# Designing an antibody Fv against an HTH cro/C1-type domain

How does an antibody grip a surface that is already comfortable in water? The site on this bacterial HTH cro/C1-type domain-containing protein consists of helical stretches and a connecting loop, rich in flexible, charged and polar side chains. A binder that covers them must compensate for the water it displaces.

Target sequence: MPIDDLTALGQKMREARKGKSLTQQELSDLSHVSVKQIAKIEKGQMNPSFLILKALAKVLPISLDSLINPDVSPEDEGAGQMKMLYCSCPSEMRETLLHHTQETMKELTELSEKFETN

Starting Fv: VH: EVQLLESGGGLVQPGGSLRLSCAASGFTSDDQTDSWVRQAPGKGLEWVSSIEWDGSKTYYADSVKGRFTISRDNSKNTLYLQMNSLRAEDTAVYYCARLDYPDRENKYNLYVWGQGTTVTVSS VL: QAVLTQPASLSASPGASASLTCTLRSGIIVLQENIYWYQQKPGSPPQYLLRYLSDSIKQQGSGVPSRFSGSKDASANAGILLISGLQSEDEADYYCMIIYNNRQVFGGGTKLTVL

Predicted structure:
């Protein structure tokens, strides 16, 4: 990977770790990635393997999509809140939640179209 | 054993400006976050701003964004808060605080508070 | 809706235990958050007590007695500061804090009175 990509990845990793209030040693303990590797990754001095990235992503809220497409932000705060609501819903109720959400979106769209025709 | 000492507080009129300083002594790591936290009279703690040790990232509370600027001078081990367009609601004791995340052997966060400097914004 | 909610006051007798709660708003899962606790006495800056993520990842502040401990109540989505063997000097304001999206978010604080 180019040096700028490794620096950007490292900054994202460090930001995610500090956002969870974890030390590098604590992240190492949770992820089973060595503290030395975590330090190198955060400084942009190591191109981590997929398995290392996977191990770190299980602990940290890192979106690989946002690393590849930094100009597109698929997870704004509202999107994250919606995901958390869906995931905290019991699995047998999730289809009902989706249905109500879809109905609400239809109602909002119809209301918006009425305002535009006035 | 990090020690933090704030200065630069005082009385200022609304719309005025003031610059706070926080002199740090002791250990500095490459994984620390320095912050300003304020407390209005009789109220709770309110985070104001944070900066990474290398200045690469700064963060602001919505109530101060655009008016306050956090900075640091690592050669002087000093944290600054430039406060512009001050309002009465900015009246508070301003604390600097350091959260240290040592890279290797230190398995715990070090969280240190200064003694505070008082800012009063009134006509 | 406040990010962290603490009761405004709590009273307990000397020698008893006090359980101070810090409830996170819906959408923030307490089990995933490192909960920091601070003590503040009148006229003084806050003092770091401890932080708690889990029983395996926690830290007692330097010089903080072991009768101060952290835990969580997942069903209430709350962090807990337990103070056992209450002493008169434990009368103070207590704040919880989390670092969420690299922002520090404080609770409103609980005034603990030891009667």
């Amino acid at each position: 990977m180019p040096i700028d990509d490794l620096t950007a990845l490292g900054q994202k990793m460090r930001e995610a770790r500090k956002g969870k209030s974890l030390t590098q040693q604590e992240l190492s303990d949770l992820s089973h990635v060595s503290v030395k590797q975590i330090a190198k990754i955060e400084k942009g001095q190591m191109n981590p393997s997929f398995l290392i990235l996977k191990a770190l992503a299980k602990v940290l809220p890192i979106s690989l999509d946002s690393l590849i497409n930094p100009d597109v932000s698929p997870e704004d705060e509202g999107a994250g809140q919606m995901k958390m609501l869906y995931c905290s819903c019991p699995s047998e109720m999730r289809e009902t939640l989706l249905h109500h959400t879809q109905e609400t979106m239809k109602e909002l769209t119809e209301l918006s179209e009425k305002f535009e025709t006035n | 054993e990090v020690q933090l000492l704030e200065s630069g507080g005082g009385l200022v009129q609304p719309g005025g400006s003031l610059r706070l300083s926080c002199a740090a002594s002791g250990f500095t790591s490459d994984d620390q976050t320095d912050s300003w936290v304020r407390q209005a009279p009789g109220k709770g703690l309110e985070w104001v701003s944070s900066i990474e040790w290398d200045g690469s990232k700064t963060y602001y509370a919505d109530s101060v964004k655009g008016r306050f600027t956090i900075s640091r001078d690592n050669s002087k081990n000093t944290l600054y808060l430039q406060m512009n367009s001050l309002r009465a609601e900015d009246t508070a004791v301003y604390y600097c605080a350091r959260l240290d995340y040592p890279d290797r052997e230190n398995k715990y966060n070090l969280y240190v508070w200064g003694q505070g400097t008082t800012v009063t914004v009134s006509s | 809706q406040a990010v962290l909610t603490q009761p405004a006051s709590l009273s307990a007798s000397p020698g008893a235990s006090a359980s101070l709660t810090c409830t996170l708003r819906s959408g923030i899962i307490v089990l995933q958050e490192n909960i920091y606790w601070y003590q503040q006495k009148p006229g003084s800056p806050p003092q770091y007590l401890l932080r708690y993520l889990s029983d395996s990842i926690k830290q007692q502040g330097s010089g903080v007695p072991s009768r101060f401990s952290g835990s969580k109540d997942a069903s209430a989505n709350a962090g807990i500061l337990l103070i056992s063997g209450l002493q008169s000097e434990d009368e103070a304001d207590y704040y919880c804090m989390i670092i969420y999206n690299n922002r520090q978010v404080f609770g409103g604080g609980t005034k603990l009175t030891v009667l």

All structures and binding effects described here are predictions, and none has been measured. Binder residues are marked VH or VL, and unmarked residues belong to the target. Numbering runs sequentially along each chain. Each trial mutates the best design so far, called the template, and is compared with it.

## Trial 1

What happens with VL G27A and VL Y36I in CDR-L1, plus VL L53K in CDR-L2?

Result: The design ranks about level with the start, which remains the template. Neither can be placed reliably on the target, so there are no contacts to interpret.

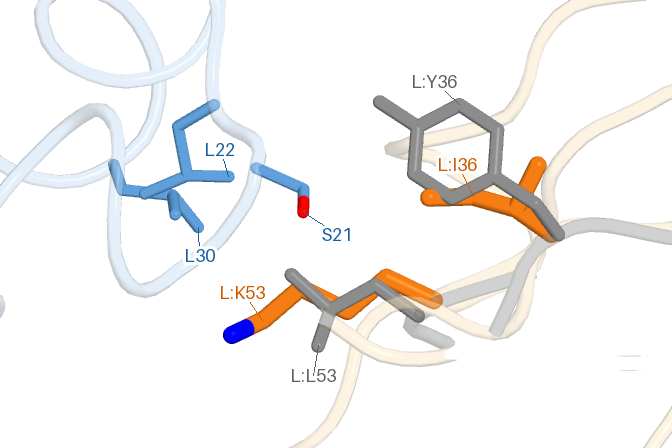
VL Y36I and VL L53K near target S21, L22 and L30, with old side chains gray, new ones orange and target residues blue. Dashes in these pictures mark polar contacts in a single prediction; the description keeps to bonds found in a majority of the models.

## Trial 2

What does VH K57F do by exchanging a positive charge for an aromatic ring in CDR-H2?

Result: It comes out far ahead in the prediction and becomes the template. The Fv now has a defined position, with VH F57 resting against target E15. The ring plausibly covers the glutamate's hydrocarbon stem better than a flexible lysine can, even though lysine offers the opposite charge.

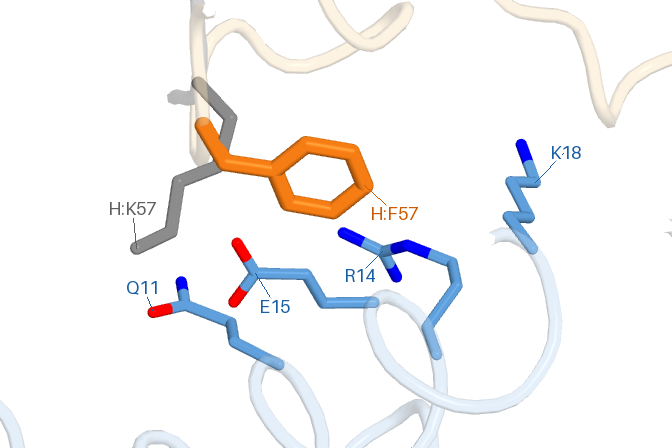
VH K57F with target Q11, R14, E15 and K18.

## Trial 3

Does making CDR-L1 more polar with VL I29N matter?

Result: The ranking hardly moves, and the template stays. VL I29 only grazes target S88, and asparagine finds no lasting partner, suggesting that little is at stake here.

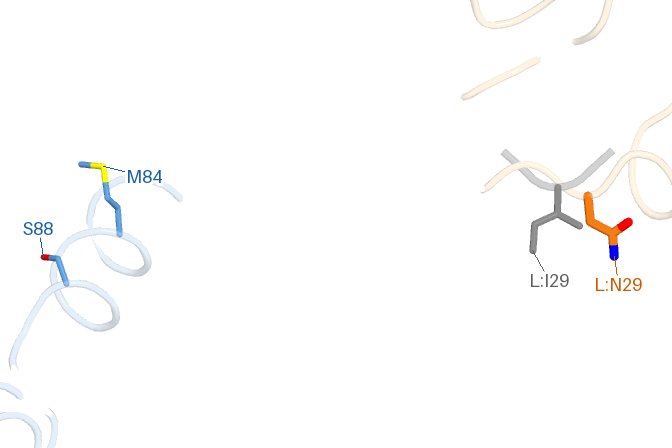
VL I29N with target M84 and S88.

## Trial 4

How does CDR-H3 respond to VH P102S?

Result: The mutant underperforms in silico and is set aside. Proline's faint contact with target T23 disappears. Farther away, VH E52 and VH W53 stop packing against R14, and VL R51 loses its hydrogen bond to the S21 backbone. Proline may matter mainly because it restricts the loop's shape.

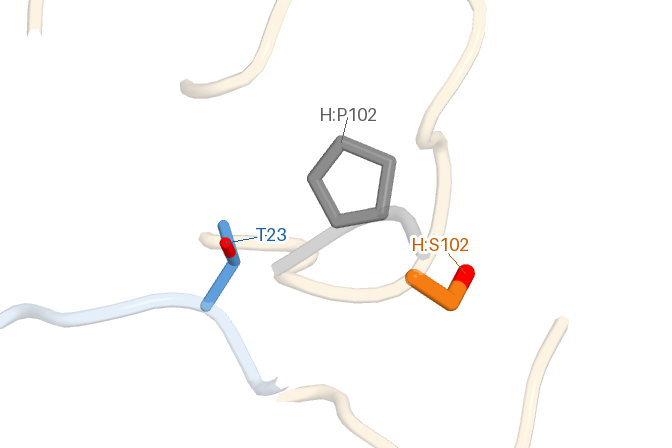
VH P102S beside target T23.

## Trial 5

What follows from VH Y101F and VH L110M in CDR-H3, together with VL N34V in CDR-L1?

Result: The modelled interaction gets stronger, and all three mutations enter the template. Without the hydroxyl, VH F101 still covers target K18, S21, L22 and T23. VH M110 brushes T23, whereas leucine had no steady contact. VL V34 stays against S21 but gives up asparagine's hydrogen bond to its backbone, while neighboring VL E33 gains a salt bridge with K20. Burying fewer polar groups may help, but no single mutation can take the credit.

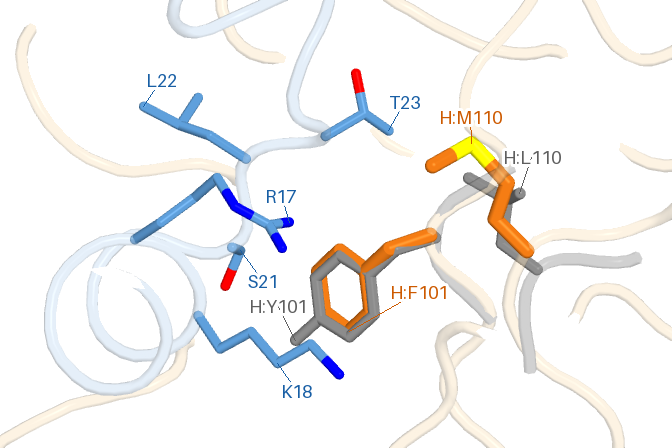
VH Y101F and VH L110M with target K18, S21, L22 and T23.

## Trial 6

What if VH W53Y and VH F57S in CDR-H2 accompany VL N102Y in CDR-L3?

Result: The combination ranks far lower and is dropped. VH Y53 loses tryptophan's contact with target R14, and VH S57 hydrogen-bonds to E15 instead of packing against it. VL Y102 trades a hydrogen bond to the E15 backbone for packing against E15 and G19. VH E52 also loses its R14 salt bridge. The new contacts apparently cannot offset the disruption in CDR-H2.

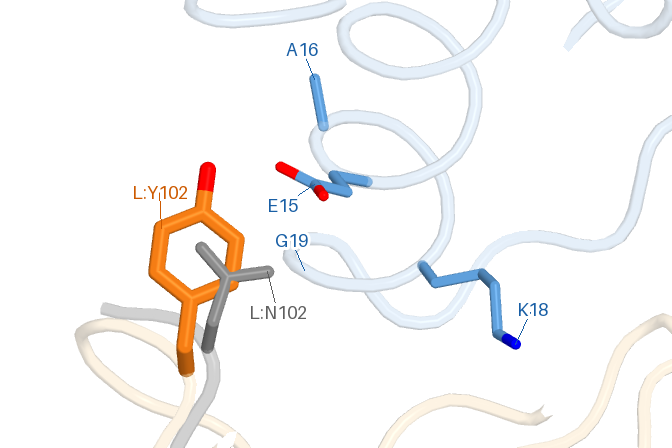
VL N102Y with target E15, A16, K18 and G19.

## Trial 7

How do VH D31W, VH S56Y and VH F101M fare, one in each heavy-chain CDR?

Result: They come out far behind in the prediction, so the template holds. VH W31 reaches target R14, Q24, E42 and K43, but sacrifices aspartate's salt bridges with R17 and K18. VH Y56 loses serine's hydrogen bond to R14, and VH M101 retains only K18 from the patch the ring covered. Added bulk seems a poor substitute for matched charge and shape, though the effects cannot be separated.

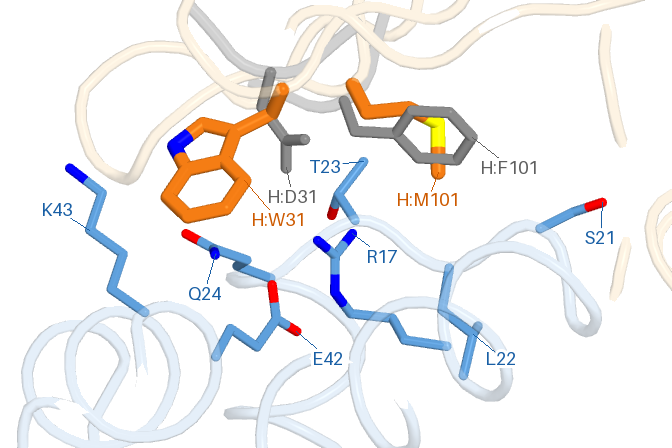
VH D31W and VH F101M near target R17, S21, L22, T23, Q24, E42 and K43, with the old binder laid onto the new pose.

## Trial 8

What happens when VH E52N puts a shorter, neutral side chain in CDR-H2?

Result: The modelled interaction gets much weaker, and glutamate stays. VH E52 lies against target R14 and K18 and forms salt bridges with them, whereas asparagine merely skims E15. VH W53 and VH D54 lose their R14 contacts too. VH D30 and VH D31 pair with R14 instead, suggesting that the placement of a negative charge matters as well as its presence.

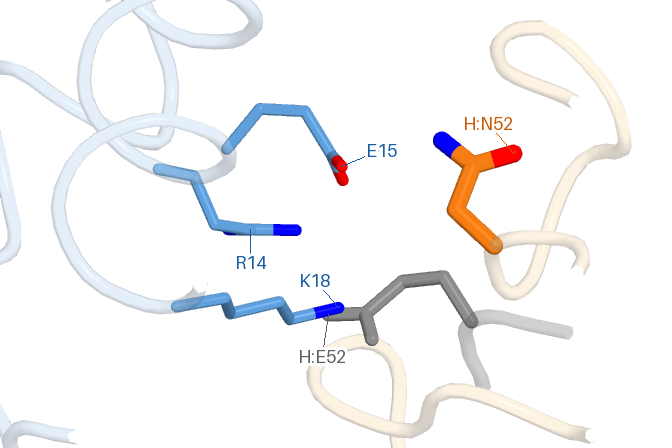
VH E52N with target R14, E15 and K18.

## Trial 9

What difference does a hydroxyl make in CDR-H2, through VH F57Y?

Result: Tyrosine ranks lower, so phenylalanine is kept. The new ring still meets target E15 and adds Q11, but VH E52 loses its packing and salt bridge with R14, and VH W53 also lets go of that arginine. Accommodating the hydroxyl may nudge the loop out of position.

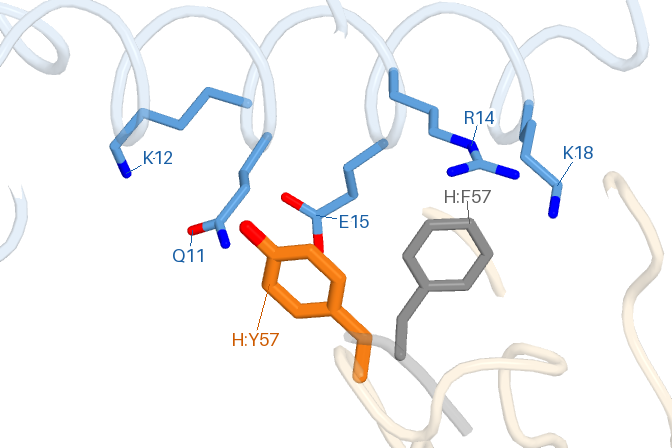
VH F57Y with target Q11, K12, R14, E15 and K18.

## Trial 10

What comes of combining the reversions VH F101Y and VL V34N with VH P102S?

Result: This design falls behind in the prediction and is not kept. VH Y101 covers the same target patch, and VL N34 regains its hydrogen bond to the S21 backbone, while the salt bridge from VL E33 to K20 goes. Contact with T23 at VH position 102 and packing around R14 are lost as in trial 4, so removing proline could account for the decline.

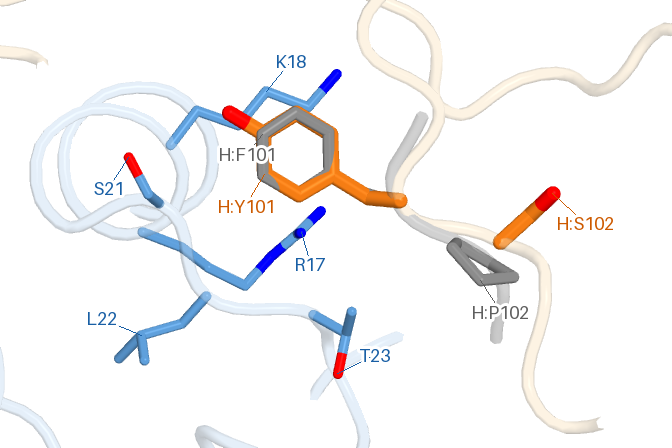
VH F101Y and VH P102S with target K18, S21, L22 and T23.

## Trial 11

How does a small hydroxyl side chain serve in CDR-H2, with VH E52S?

Result: It underperforms by a wide margin in silico, leaving the template unchanged. Serine only grazes target E15, and glutamate's salt bridges with R14 and K18 vanish. As with asparagine, R14 pairs with the CDR-H1 acids instead. Polarity alone appears insufficient without glutamate's reach and charge.

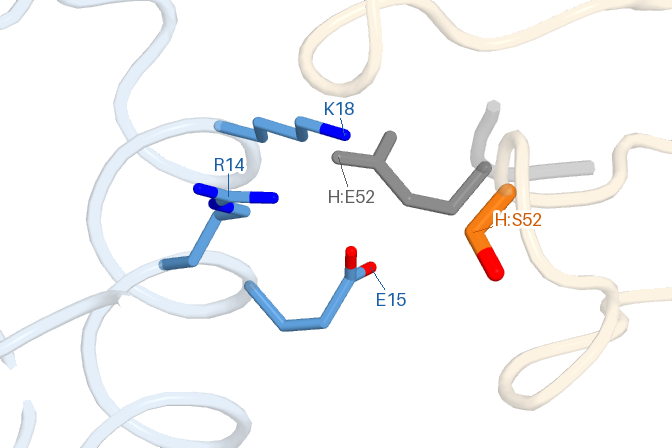
VH E52S with target R14, E15 and K18.

## Trial 12

What if VH E52S comes with VH L99A in CDR-H3 and VL N102Y in CDR-L3?

Result: The trio ranks far lower and is discarded. The Fv shifts on the target, and VL Y102 lies against A16, G19 and P74, giving up the hydrogen bond to the E15 backbone. VH position 99 has no steady contact before or after. VH S52 again lacks the salt bridges to R14 and K18, which may be explanation enough.

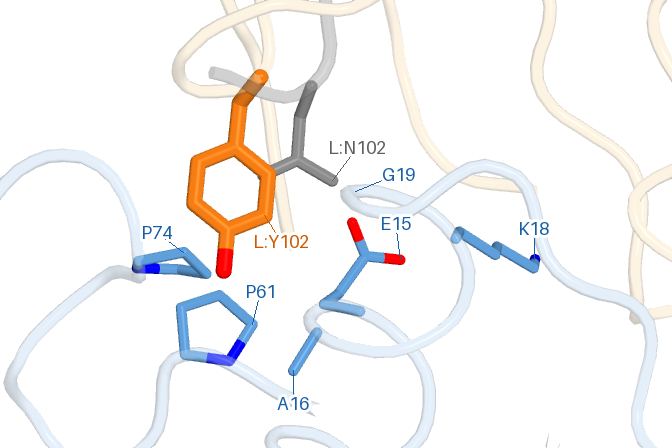
VL N102Y with target E15, A16, G19 and P74.

## Trial 13

What is the effect of VH Q32T and VH T33Y in CDR-H1, alongside VL Q32E in CDR-L1?

Result: The modelled interaction weakens sharply, and the template stands. VH T32 gains a backbone hydrogen bond with target K18, but VH Y33 loses the bond that threonine made to that lysine. VH E52 no longer packs against R14 or K18, while VL position 32 still just brushes K20. Tyrosine may be too bulky here, although this trial does not isolate it.

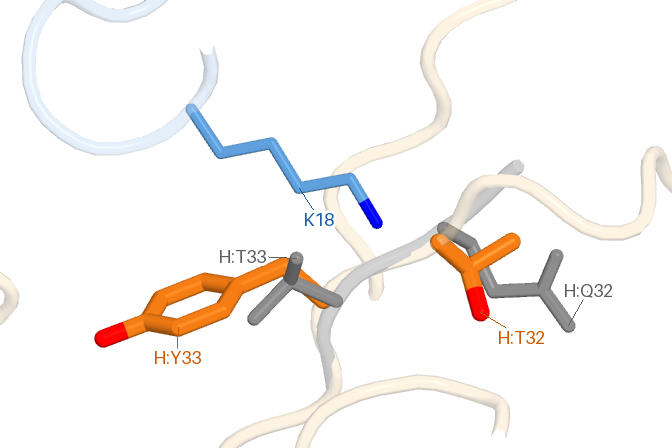
VH Q32T and VH T33Y beside target K18.

## Trial 14

Where do VH W53P in CDR-H2 and VL L53K and VL I57P in CDR-L2 take the design?

Result: It lands far behind in the prediction and is set aside. VL K53 makes closer contact with target L22 and reaches E26. However, VH P53 loses tryptophan's packing against R14, and VL P57 loses isoleucine's against E26 and L30. The prolines remove contact surface and might also distort their loops.

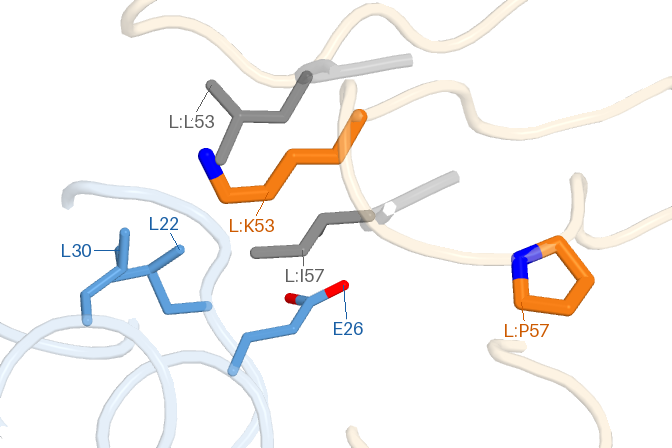
VL L53K and VL I57P with target L22, E26 and L30.

## Trial 15

What does VH F57S do by itself in CDR-H2?

Result: Serine ranks far lower, and the template keeps its ring. Contact with target E15 becomes marginal, and VH E52 loses its R14 salt bridge and its packing against R14 and K18. This suggests that phenylalanine both covers E15 and holds nearby binder residues in place.

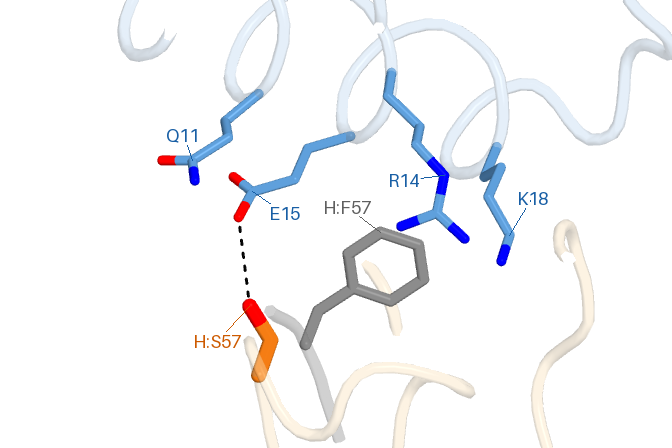
VH F57S with target Q11, R14, E15 and K18.

## Trial 16

What happens when VH E52A leaves a methyl group at this CDR-H2 position?

Result: The mutant greatly underperforms in silico and is dropped. Alanine scarcely reaches target E15 and cannot form salt bridges with R14 or K18. VH W53, VH S56 and VH Y59 also lose packing, consistent with glutamate organizing the surrounding contacts.

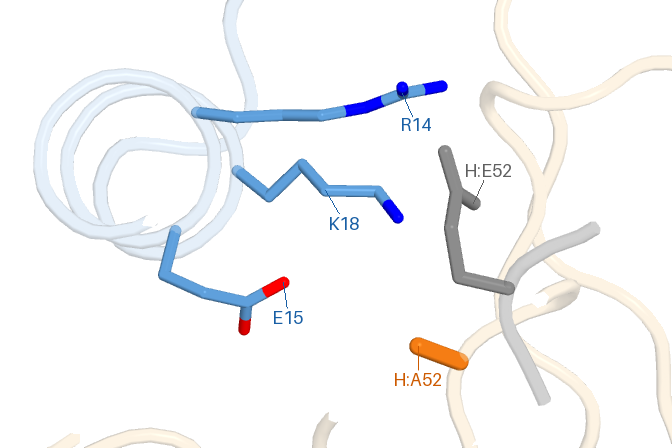
VH E52A with target R14, E15 and K18.

## Trial 17

How does VL Q32E fare alone, adding a negative charge to CDR-L1?

Result: It comes out about even in the prediction, so the template stays. A glancing contact with target K20 becomes a backbone hydrogen bond, without a salt bridge. The decline in trial 13 therefore probably arises from its VH mutations.

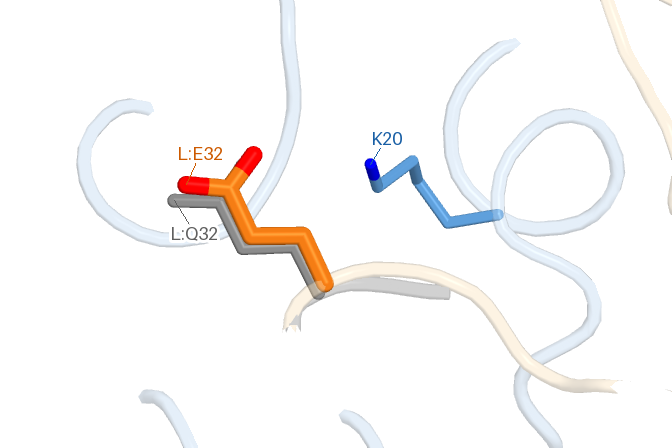
VL Q32E beside target K20.

## What this target wants from a binder

The best design is the template from trial 5, carrying VH K57F, VH Y101F, VH L110M and VL N34V. It ranks far higher than the start, and its interface is predicted with confidence.

Final Fv: VH: EVQLLESGGGLVQPGGSLRLSCAASGFTSDDQTDSWVRQAPGKGLEWVSSIEWDGSFTYYADSVKGRFTISRDNSKNTLYLQMNSLRAEDTAVYYCARLDFPDRENKYNMYVWGQGTTVTVSS VL: QAVLTQPASLSASPGASASLTCTLRSGIIVLQEVIYWYQQKPGSPPQYLLRYLSDSIKQQGSGVPSRFSGSKDASANAGILLISGLQSEDEADYYCMIIYNNRQVFGGGTKLTVL

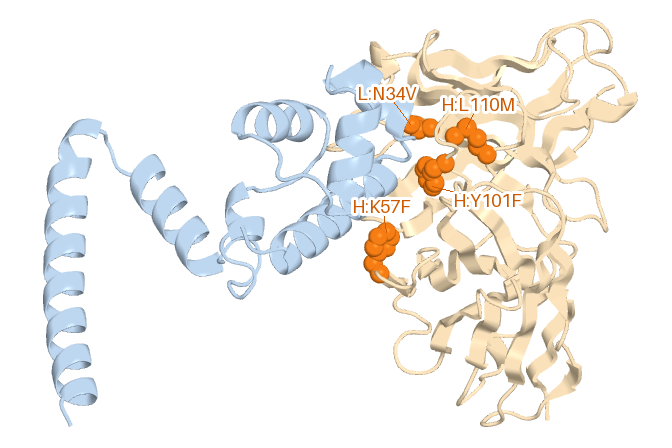
The whole final complex, with the target pale blue, the binder pale orange and side chains that differ from the start as orange spheres.

The predictions favor well-placed acids facing the target's basic residues. VH E52 bridges R14 and K18, supported by VH D31 at R17 and K18, VH D54 at R14 and VL E33 at K20. Around these charges they favor aromatic packing, with VH F57 against E15 and VH W53 against R14, while the small VH T33 and VH S56 supply hydrogen bonds.

Along the target's loop and the following helix, the favored design uses nonpolar side chains: VH F101 across K18 and S21 to T23, VL V34 at S21, and VL I57 at E26 and L30. Framework residue VL R51 adds a salt bridge with E26.

Single mutations give the clearest support to VH E52, VH F57 and VH P102, while the other preferences rest on grouped mutations or modelled contacts. The predictions disfavor short, neutral residues at VH 52, lysine, serine or even tyrosine at VH 57, and serine at VH 102. More broadly, they disfavor gaining a contact at the cost of the arrangement around R14 and K18.